Side-chain swaps in an antibody Fv against bacterial holo-[acyl-carrier-protein] synthase

The starting design was an antibody Fv modelled against a largely helical patch of bacterial holo-[acyl-carrier-protein] synthase. All structures and outcomes here were computed, and none was measured in an assay.

Target: MIYGTGVDIIEIKRIQNSLTKFSPRFEEKVFTDNEIRYCQSQADPVKHFAARFAVKEAVSKSLGTGISKEVGLKDIEVVNQDSGKPLVVMNGQGKKLFEKLNLKCIHISISHDKHYAIAQAIAEQ

Starting design: VH: EVQLVQSGAEVKKPGSSVKVSCKASGGTFRGQTISWVRQAPGQGLEWMGVIGPGYGLINYAQKFQGRVTITADESTSTAYMELSSLRSEDTAVYYCARHLRFPVTIVYWGQGTLVTVSS VL: NFMLTQPHSVSESPGKTVTISCTRSSGSIDDQYVQWYQQRPGSAPTTVIYENKKRPSGVPDRFSGSIDSSSNSASLTISGLKTEDEADYYCQSWDSSDMVVVFGGGTKLTVL

This is the structural model for those sequences.
């Protein structure tokens, strides 16, 4: 059963500006250490950061809360499988909400072009 | 393991230019951030500028703006620093240095390249 | 930009403890990470402390870093001094407003 859905689109330039102007505070507030390490190892780090930002927004919308006390940006962690497939892991307060809602999983899909990243999330019960 | 290997020592005349290379290993070059730092004899460390290709970042210290050009060649995993209109006070050891965490934390240093400017 | 001010030189006897200060002139020392480098004569700098307190692999635990918000400074502390610790030491931080790396002026440590 679908509990909720969310979508978010983000301009990659906005993330680029934040990473160059407000580093390291911006990325340390938004992303886990694992996410930072993964993105910085990639050939196009900005695109990967933008995609993860869009995922966090989309997931929070699929839960009906947006980013809140119950689910912070770092509570929504993107992890890559060996195949490169991205998955969402809920941590901290976000994990408590995930369990409270009896969610089975949160499905994500990501797409991007030169200028934008888009993410979709489906919370399944 | 991270390694930064720089080009060899150079002797230059005043008014000429020098281009120092820095070959990086140990990971994807495009995601790496490289600073250039120099040290005149008996003096401290002086930051010249930084390049982060994957971040679209190039920035120079004000003192060197207009004389320094920092570039990168992803196909060879090599960063370059070119300093023009050389003067005797540009005699220094030039280091490339890799940031561990963009842009704040410099951790890995090249071996240095002595550039001597003399008539 | 802000400046990072270090004492020009410090000296201390083998086996003792020395602390090298790094004072930030404007803004807060807490705003950005501080690194510390050791440079022996004729050699490239090597990192002894990064991100305020972290030691790279191979750096002995007698090297420690700290931040003092009240004096707006960072400190490198070397306990159990050895003659091999005789070197120049530099602190470094980042100025986010101008997007530049800032180095301290350096401190010559003499082990007598």
């Amino acid at each position: 059963m679908i509990y909720g859905t969310g979508v978010d689109i983000i301009e990659i330039k906005r993330i680029q500006n934040s990473l160059t102007k407000f580093s390291p505070r911006f990325e340390e507030k938004v992303f886990t250490d694992n996410e930072i390490r993964y993105c910085q190892s990639q050939a196009d780090p900005v695109k990967h950061f933008a995609a993860r930002f869009a995922v966090k927004e989309a997931v929070s919308k699929s839960l009906g809360t947006g980013i809140s006390k119950e689910v912070g940006l770092k509570d929504i962690e993107v992890v890559n499988q060996d195949s490169g497939k991205p998955l969402v892991v809920m941590n901290g307060q976000g994990k408590k909400l995930f369990e409270k809602l009896n969610l089975k999983c949160i499905h994500i899909s990501i797409s991007h072009d030169k200028h934008y990243a888009i993410a979709q999330a489906i919370a399944e019960q | 393991e991270v390694q930064l290997v720089q080009s060899g020592a150079e002797v230059k005349k005043p008014g000429s230019s020098v281009k120092v290379s820095c070959k990086a290993s140990g990971g994807t070059f495009r995601g790496q951030t490289i600073s250039w730092v120099r040290q005149a004899p008996g003096q401290g460390l002086e930051w010249m500028g930084v390049i982060g290709p994957g971040y679209g970042l190039i920035n120079y210290a004000q003192k060197f703006q207009g004389r320094v050009t920092i570039t990168a060649d992803e196909s060879t995993s090599t960063a370059y620093m070119e300093l023009s209109s050389l003067r005797s006070e540009d005699t220094a050891v030039y280091y490339c240095a890799r940031h561990l965490r963009f842009p704040v934390t410099i951790v890995y240093w090249g071996q240095g390249t002595l550039v001597t400017v003399s008539s | 930009n802000f400046m990072l001010t270090q004492p020009h030189s410090v000296s201390e006897s083998p086996g003792k403890t020395v602390t090298i200060s790094c004072t930030r002139s404007s803004g807060s020392i807490d705003d950005q990470y501080v690194q510390w480098y050791q440079q022996r004569p004729g050699s490239a700098p090597t990192t002894v402390i990064y991100e305020n307190k972290k030691r790279p692999s191979g750096v002995p635990d007698r090297f420690s870093g700290s931040i003092d918000s009240s004096s707006n400074s960072a400190s490198l502390t070397i306990s159990g001094l050895k003659t091999e610790d005789e070197a120049d030491y530099y602190c470094q931080s980042w100025d986010s407003s101008d997007m530049v790396v800032v180095f301290g002026g350096g401190t010559k440590l003499t082990v007598l």

Numbering runs sequentially along each chain. Binder residues are marked VH or VL, and unmarked residues are the target's.

In CDR-H1, VH T28 and VH R30 rested on A43 and hydrogen-bonded to the backbones of S41 and A43, respectively. In CDR-H2, VH Y55 lay against P45 and V46, with its backbone bonded to Q16. CDR-H3 covered T20, S23 and P24, while VH R101 formed a salt bridge with E28. In CDR-L1, VL D31 paired with R25, and VL Y33 sat against P24 and E28, hydrogen-bonding to the latter. This design served as the first lead.

1. VH G31Q replaced a CDR-H1 glycine that grazed Q40, Q42, A43 and P45. The variant's predicted binding was weaker than that of the starting design. The glutamine variant could not be placed reliably, so crowding against the target's loop was only a possible explanation.

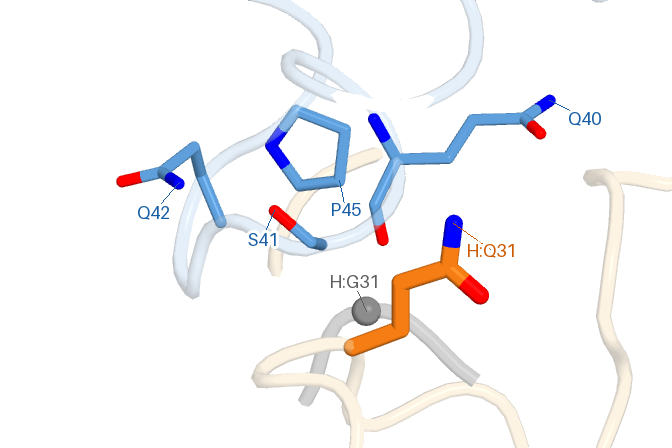
VH G31Q beside Q40, S41, Q42 and P45, with the old side chain gray, the new one orange and target residues blue. Only one of the repeated predictions is pictured each time, with dashes for its possible hydrogen bonds; the text follows the consensus of the predictions, so the two can differ.

2. VH T28I changed the CDR-H1 threonine that bonded to the S41 backbone and rested on A43. Predicted affinity improved greatly, and the variant became the current lead. Isoleucine gave up the hydrogen bond and lay against both Q42 and A43. A larger nonpolar surface probably suited this loop better than a hydroxyl that water could equally satisfy.

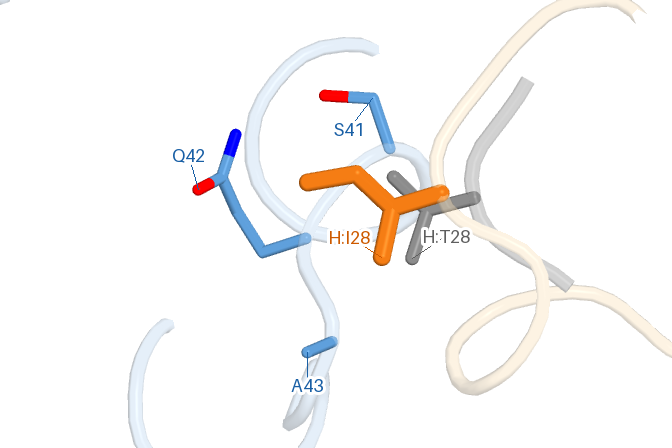
VH T28I beside target S41, Q42 and A43.

3. VH G54I altered a CDR-H2 glycine in faint contact with A43, D44, P45 and V46. The swap was predicted to leave the binder far less potent than the current lead. No dependable pose emerged. A branched side chain may not have fitted so close to the target, or the turn may have needed glycine's flexibility.

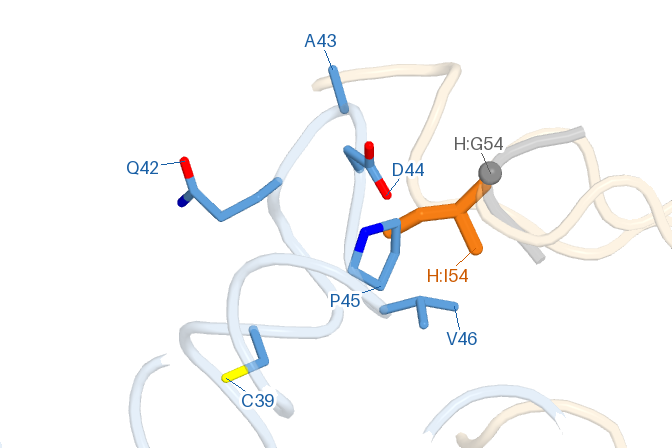
VH G54I laid onto the earlier design's pose, near target A43, D44, P45 and V46.

4. VH G31L + VH Y55H changed the glycine beside A43 and the tyrosine that covered L19, P45 and V46 and bonded through its backbone to Q16. Against the current lead, the pair was computed to be far worse. Its placement was uncertain. Leucine may have crowded the loop while the smaller, more polar histidine covered less hydrophobic surface, but the effects could not be separated.

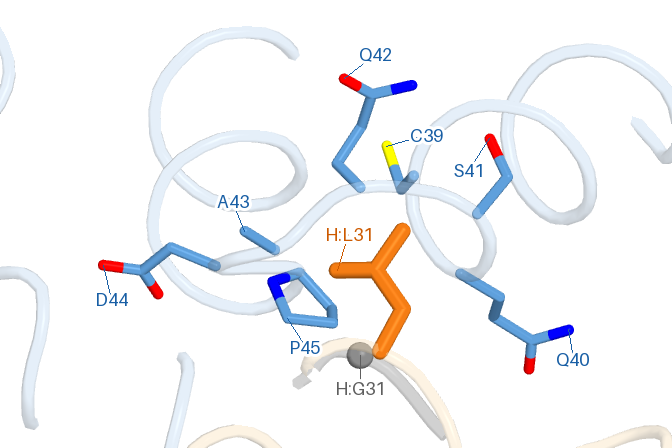
VH G31L laid onto the earlier design's pose, along target C39 through P45.

5. VH R101P + VH V104A replaced two CDR-H3 residues, the arginine paired with E28 and a valine that skimmed S23 and P24. For predicted binding, the combination was very harmful. The modelling gave no trustworthy contacts. Proline restricts the backbone and could have distorted the loop, although the shortened valine may also have mattered.

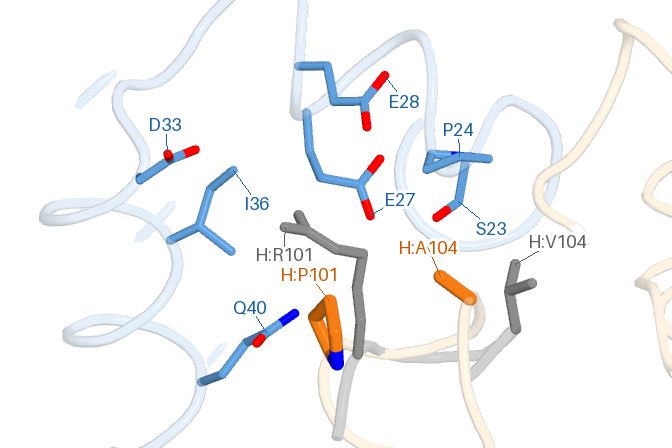
VH R101P + VH V104A near target S23, P24, E27, E28, I36 and Q40.

6. VL N52D placed a negative charge on a CDR-L2 position that had no lasting contact with the target. With this swap, the Fv was expected to be a much looser partner than the current lead. The aspartate made no lasting contact either, so the contacts did not explain the result.

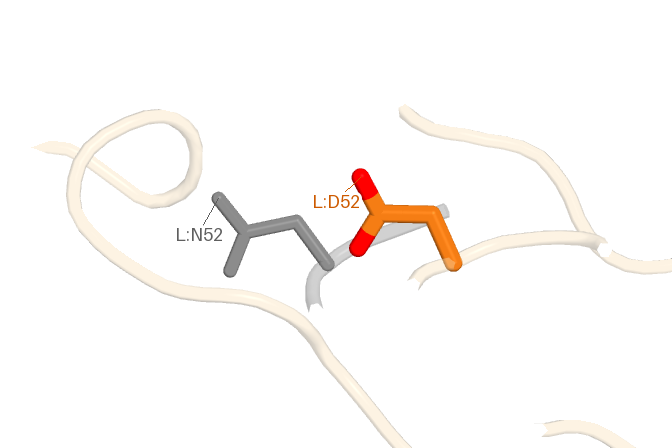
VL N52D, with no target residue close enough to draw.

7. VL D30S + VL D31L removed two CDR-L1 aspartates that engaged R25, the first through a backbone hydrogen bond and the second through a salt bridge. Modelled binding was weaker than that of the current lead. Serine kept no regular contact, and leucine only brushed R25. Losing both polar links to the arginine plausibly cost something, though neither swap could be singled out.

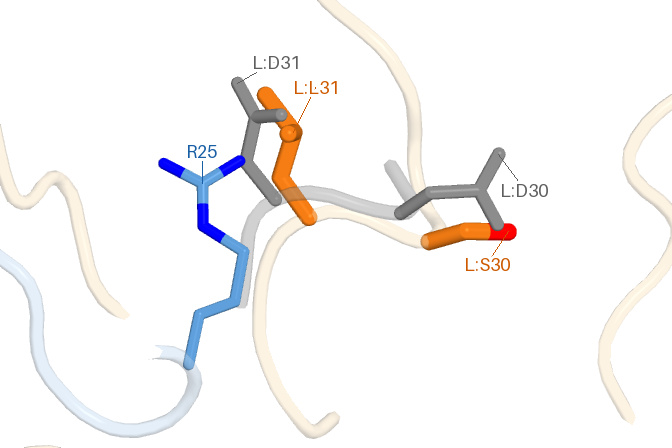
VL D30S + VL D31L beside target R25.

8. VH R101M exchanged the arginine that paired with E28 for a long, uncharged side chain. Predicted affinity stayed about level, and the current lead was kept. Methionine lightly touched P24, E28, I36 and Q40. The salt bridge therefore seemed dispensable, at least when another flexible chain occupied the space.

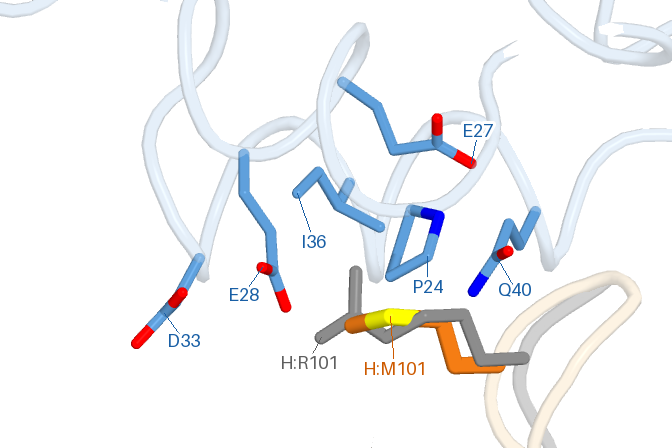
VH R101M among target P24, E27, E28, I36 and Q40.

9. VH I28P + VH G56A changed the isoleucine lying on Q42 and A43 and a CDR-H2 glycine just within reach of Q16. Together they were predicted to make the binder far less potent than the current lead. Proline met S41, Q42 and A43, and alanine still grazed Q16, but the hydrogen bonds from VH R30 to A43 and from VH Y55 to Q16 disappeared. Either swap could have restricted its loop and displaced a neighbour.

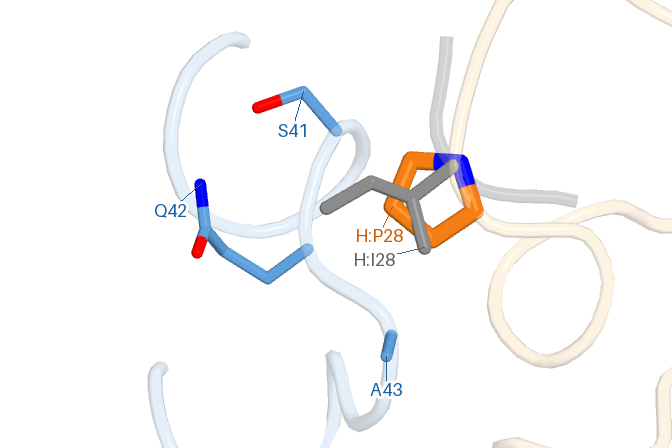
VH I28P beside target S41, Q42 and A43.

10. VL Q32T shortened a CDR-L1 glutamine that hydrogen-bonded to the S23 backbone. The variant was computed to be better than the current lead and took its place, carrying VH T28I along. Threonine lost that bond and made only glancing contact with P24. The contacts did not account for the gain, though a compact side chain may have cost less to hold in place.

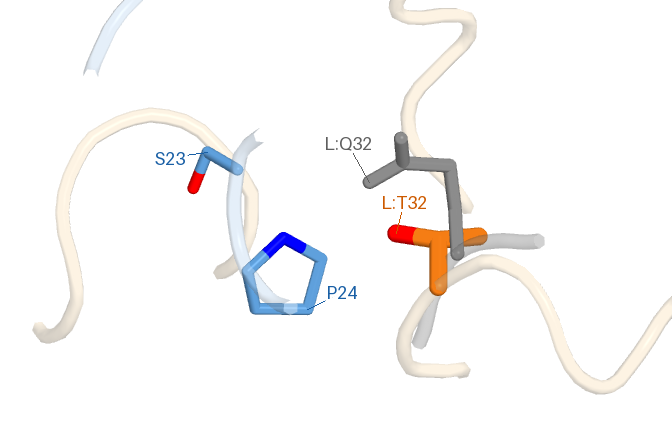
VL Q32T beside target S23 and P24.

11. VH R30H + VH R101Y replaced two arginines, one resting on and bonded to A43, the other paired with E28 and leaning on I36. The pair was strongly detrimental to predicted binding. Histidine kept the A43 contacts, while tyrosine lay on I36 and Q40 without a salt bridge. Elsewhere, VH I28 left Q42, and backbone hydrogen bonds from VH Y55 to Q16 and from VH L100 to Q40 were lost. Since methionine had been tolerated at VH 101, a shift caused by one or both rings seemed likelier than the missing salt bridge alone.

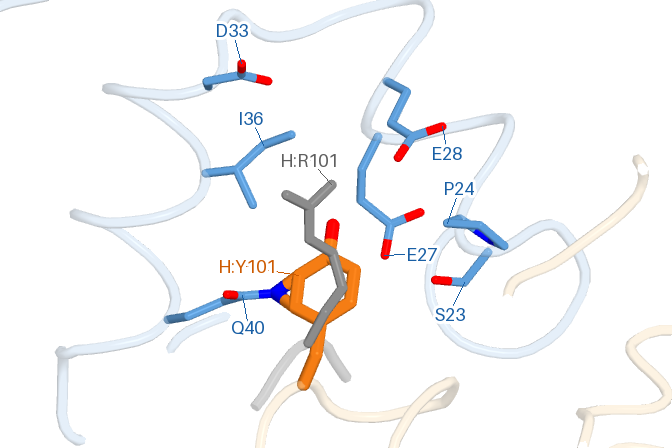
VH R101Y among target P24, E27, E28, I36 and Q40.

12. VH G31R put a long, charged side chain on the glycine that skirted Q40, Q42, A43 and P45. The Fv was expected to hold the target much more loosely than the current lead did. No reliable pose was obtained. Glutamine and arginine had now each fared worse alone, which suggested that the position had little room.

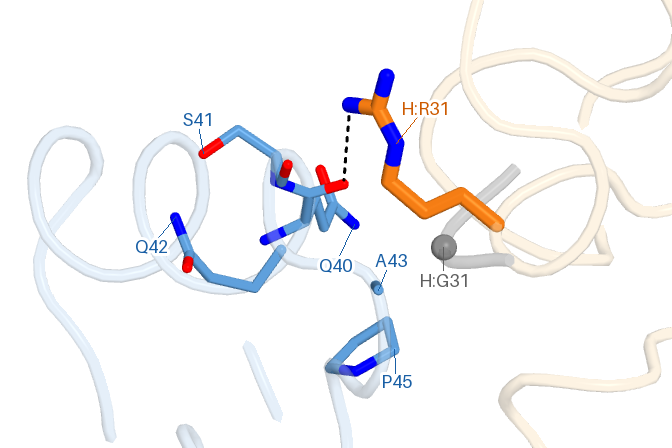
VH G31R beside target Q40, S41, Q42, A43 and P45.

13. VH Y55W + VH V104T changed the tyrosine that lay on P45 and V46 and bonded to Q16, along with the valine on S23 and P24. Predicted binding was stronger, and both swaps joined the current lead. Tryptophan kept the tyrosine's contacts and also reached L19 and Q40, while threonine sat where valine had. VH R30 gained contact with D44, and new backbone hydrogen bonds linked VH G31 to A43 and VH G56 to Q16. However, VH I28 left Q42 and VH L100 lost its bond to Q40. The broader ring may have filled the hydrophobic patch more fully, but neither swap was tried alone.

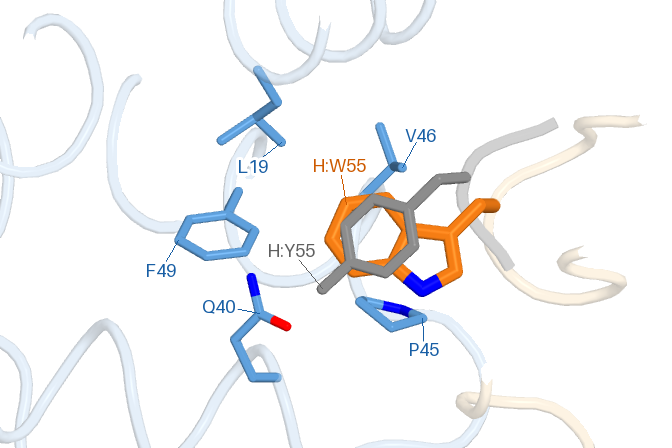
VH Y55W among target L19, Q40, P45, V46 and F49.

14. VL D31F replaced an aspartate that by now only skimmed S23, P24 and R25. Computed affinity was essentially unchanged, and the swap was not carried forward. Phenylalanine lay against R25. Aromatic rings can associate favorably with arginine, which perhaps offset the lost charge attraction.

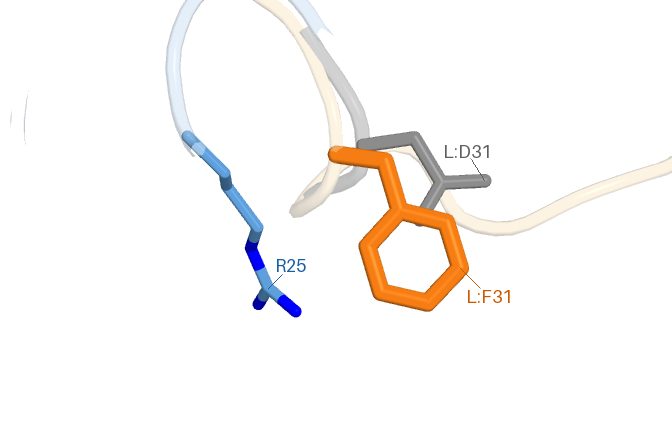
VL D31F beside target R25.

15. VH W55D + VH P103Y changed the tryptophan that spanned L19, Q40, P45 and V46 and bonded to Q16, and the CDR-H3 proline resting on S23. The swaps were predicted to leave the binder far less potent than the current lead. The complex could not be modelled with confidence. A small charged group probably suited the hydrophobic patch poorly, and replacing proline may also have reshaped CDR-H3.

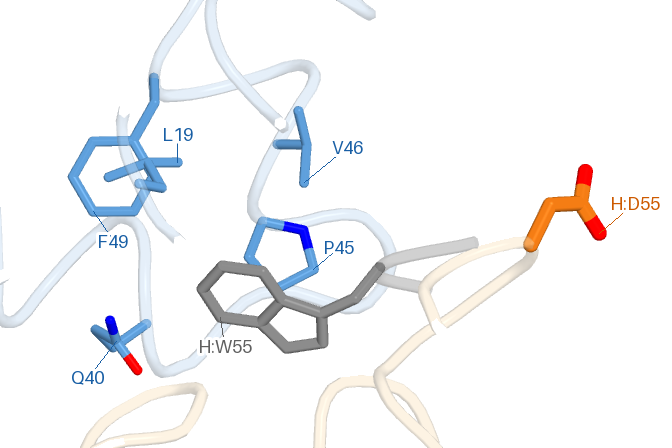
VH W55D laid onto the earlier design's pose, near target L19, Q40, P45, V46 and F49.

The best design overall came from trial 13 and carried VH T28I + VH Y55W + VH V104T + VL Q32T. It was predicted to bind far better than the start, with a confidently modelled interface.

Final design: VH: EVQLVQSGAEVKKPGSSVKVSCKASGGIFRGQTISWVRQAPGQGLEWMGVIGPGWGLINYAQKFQGRVTITADESTSTAYMELSSLRSEDTAVYYCARHLRFPTTIVYWGQGTLVTVSS VL: NFMLTQPHSVSESPGKTVTISCTRSSGSIDDTYVQWYQQRPGSAPTTVIYENKKRPSGVPDRFSGSIDSSSNSASLTISGLKTEDEADYYCQSWDSSDMVVVFGGGTKLTVL

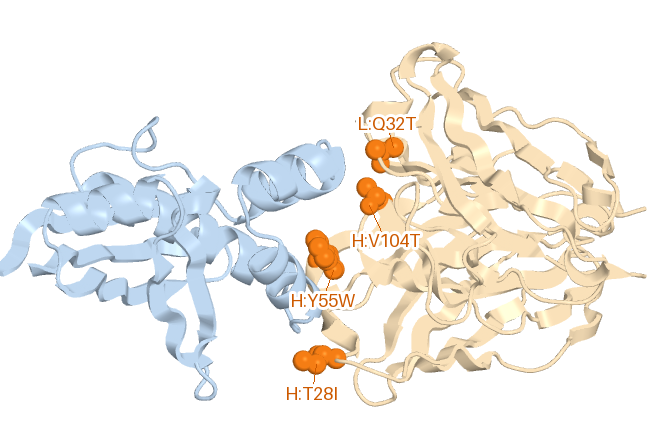
The final complex, with the target pale blue, the binder pale orange and the side chains that differ from the start as orange spheres.

The predictions favored a nonpolar side chain at VH 28 against A43 and a large aromatic at VH 55 over L19, P45 and V46, with tryptophan assessed only alongside threonine at VH 104. They preferred glycine at VH 31 and VH 54, close to the target's loop, and threonine over glutamine at VL 32. VH 101 suited a long, flexible chain: arginine paired with E27 and E28 in the final model, though methionine had done about as well earlier.

The rest of the modelled interface rested on VH R30 pairing with D44, VH F102 through VH T104 covering T20, S23 and P24, and VL Y33 meeting P24 and E28. The VL D30 backbone bonded to R25, and VL W94, VL S96 and VL M99 engaged the stretch at T20 and K21. VL 31 accepted either aspartate or phenylalanine.

The predictions argued against bulk at VH 31 or VH 54 and against aspartate at VL 52. On the evidence of paired swaps only, they also disfavored proline at VH 28 or VH 101, smaller polar residues at VH 55, rings at both VH 30 and VH 101, and removing both CDR-L1 aspartates together.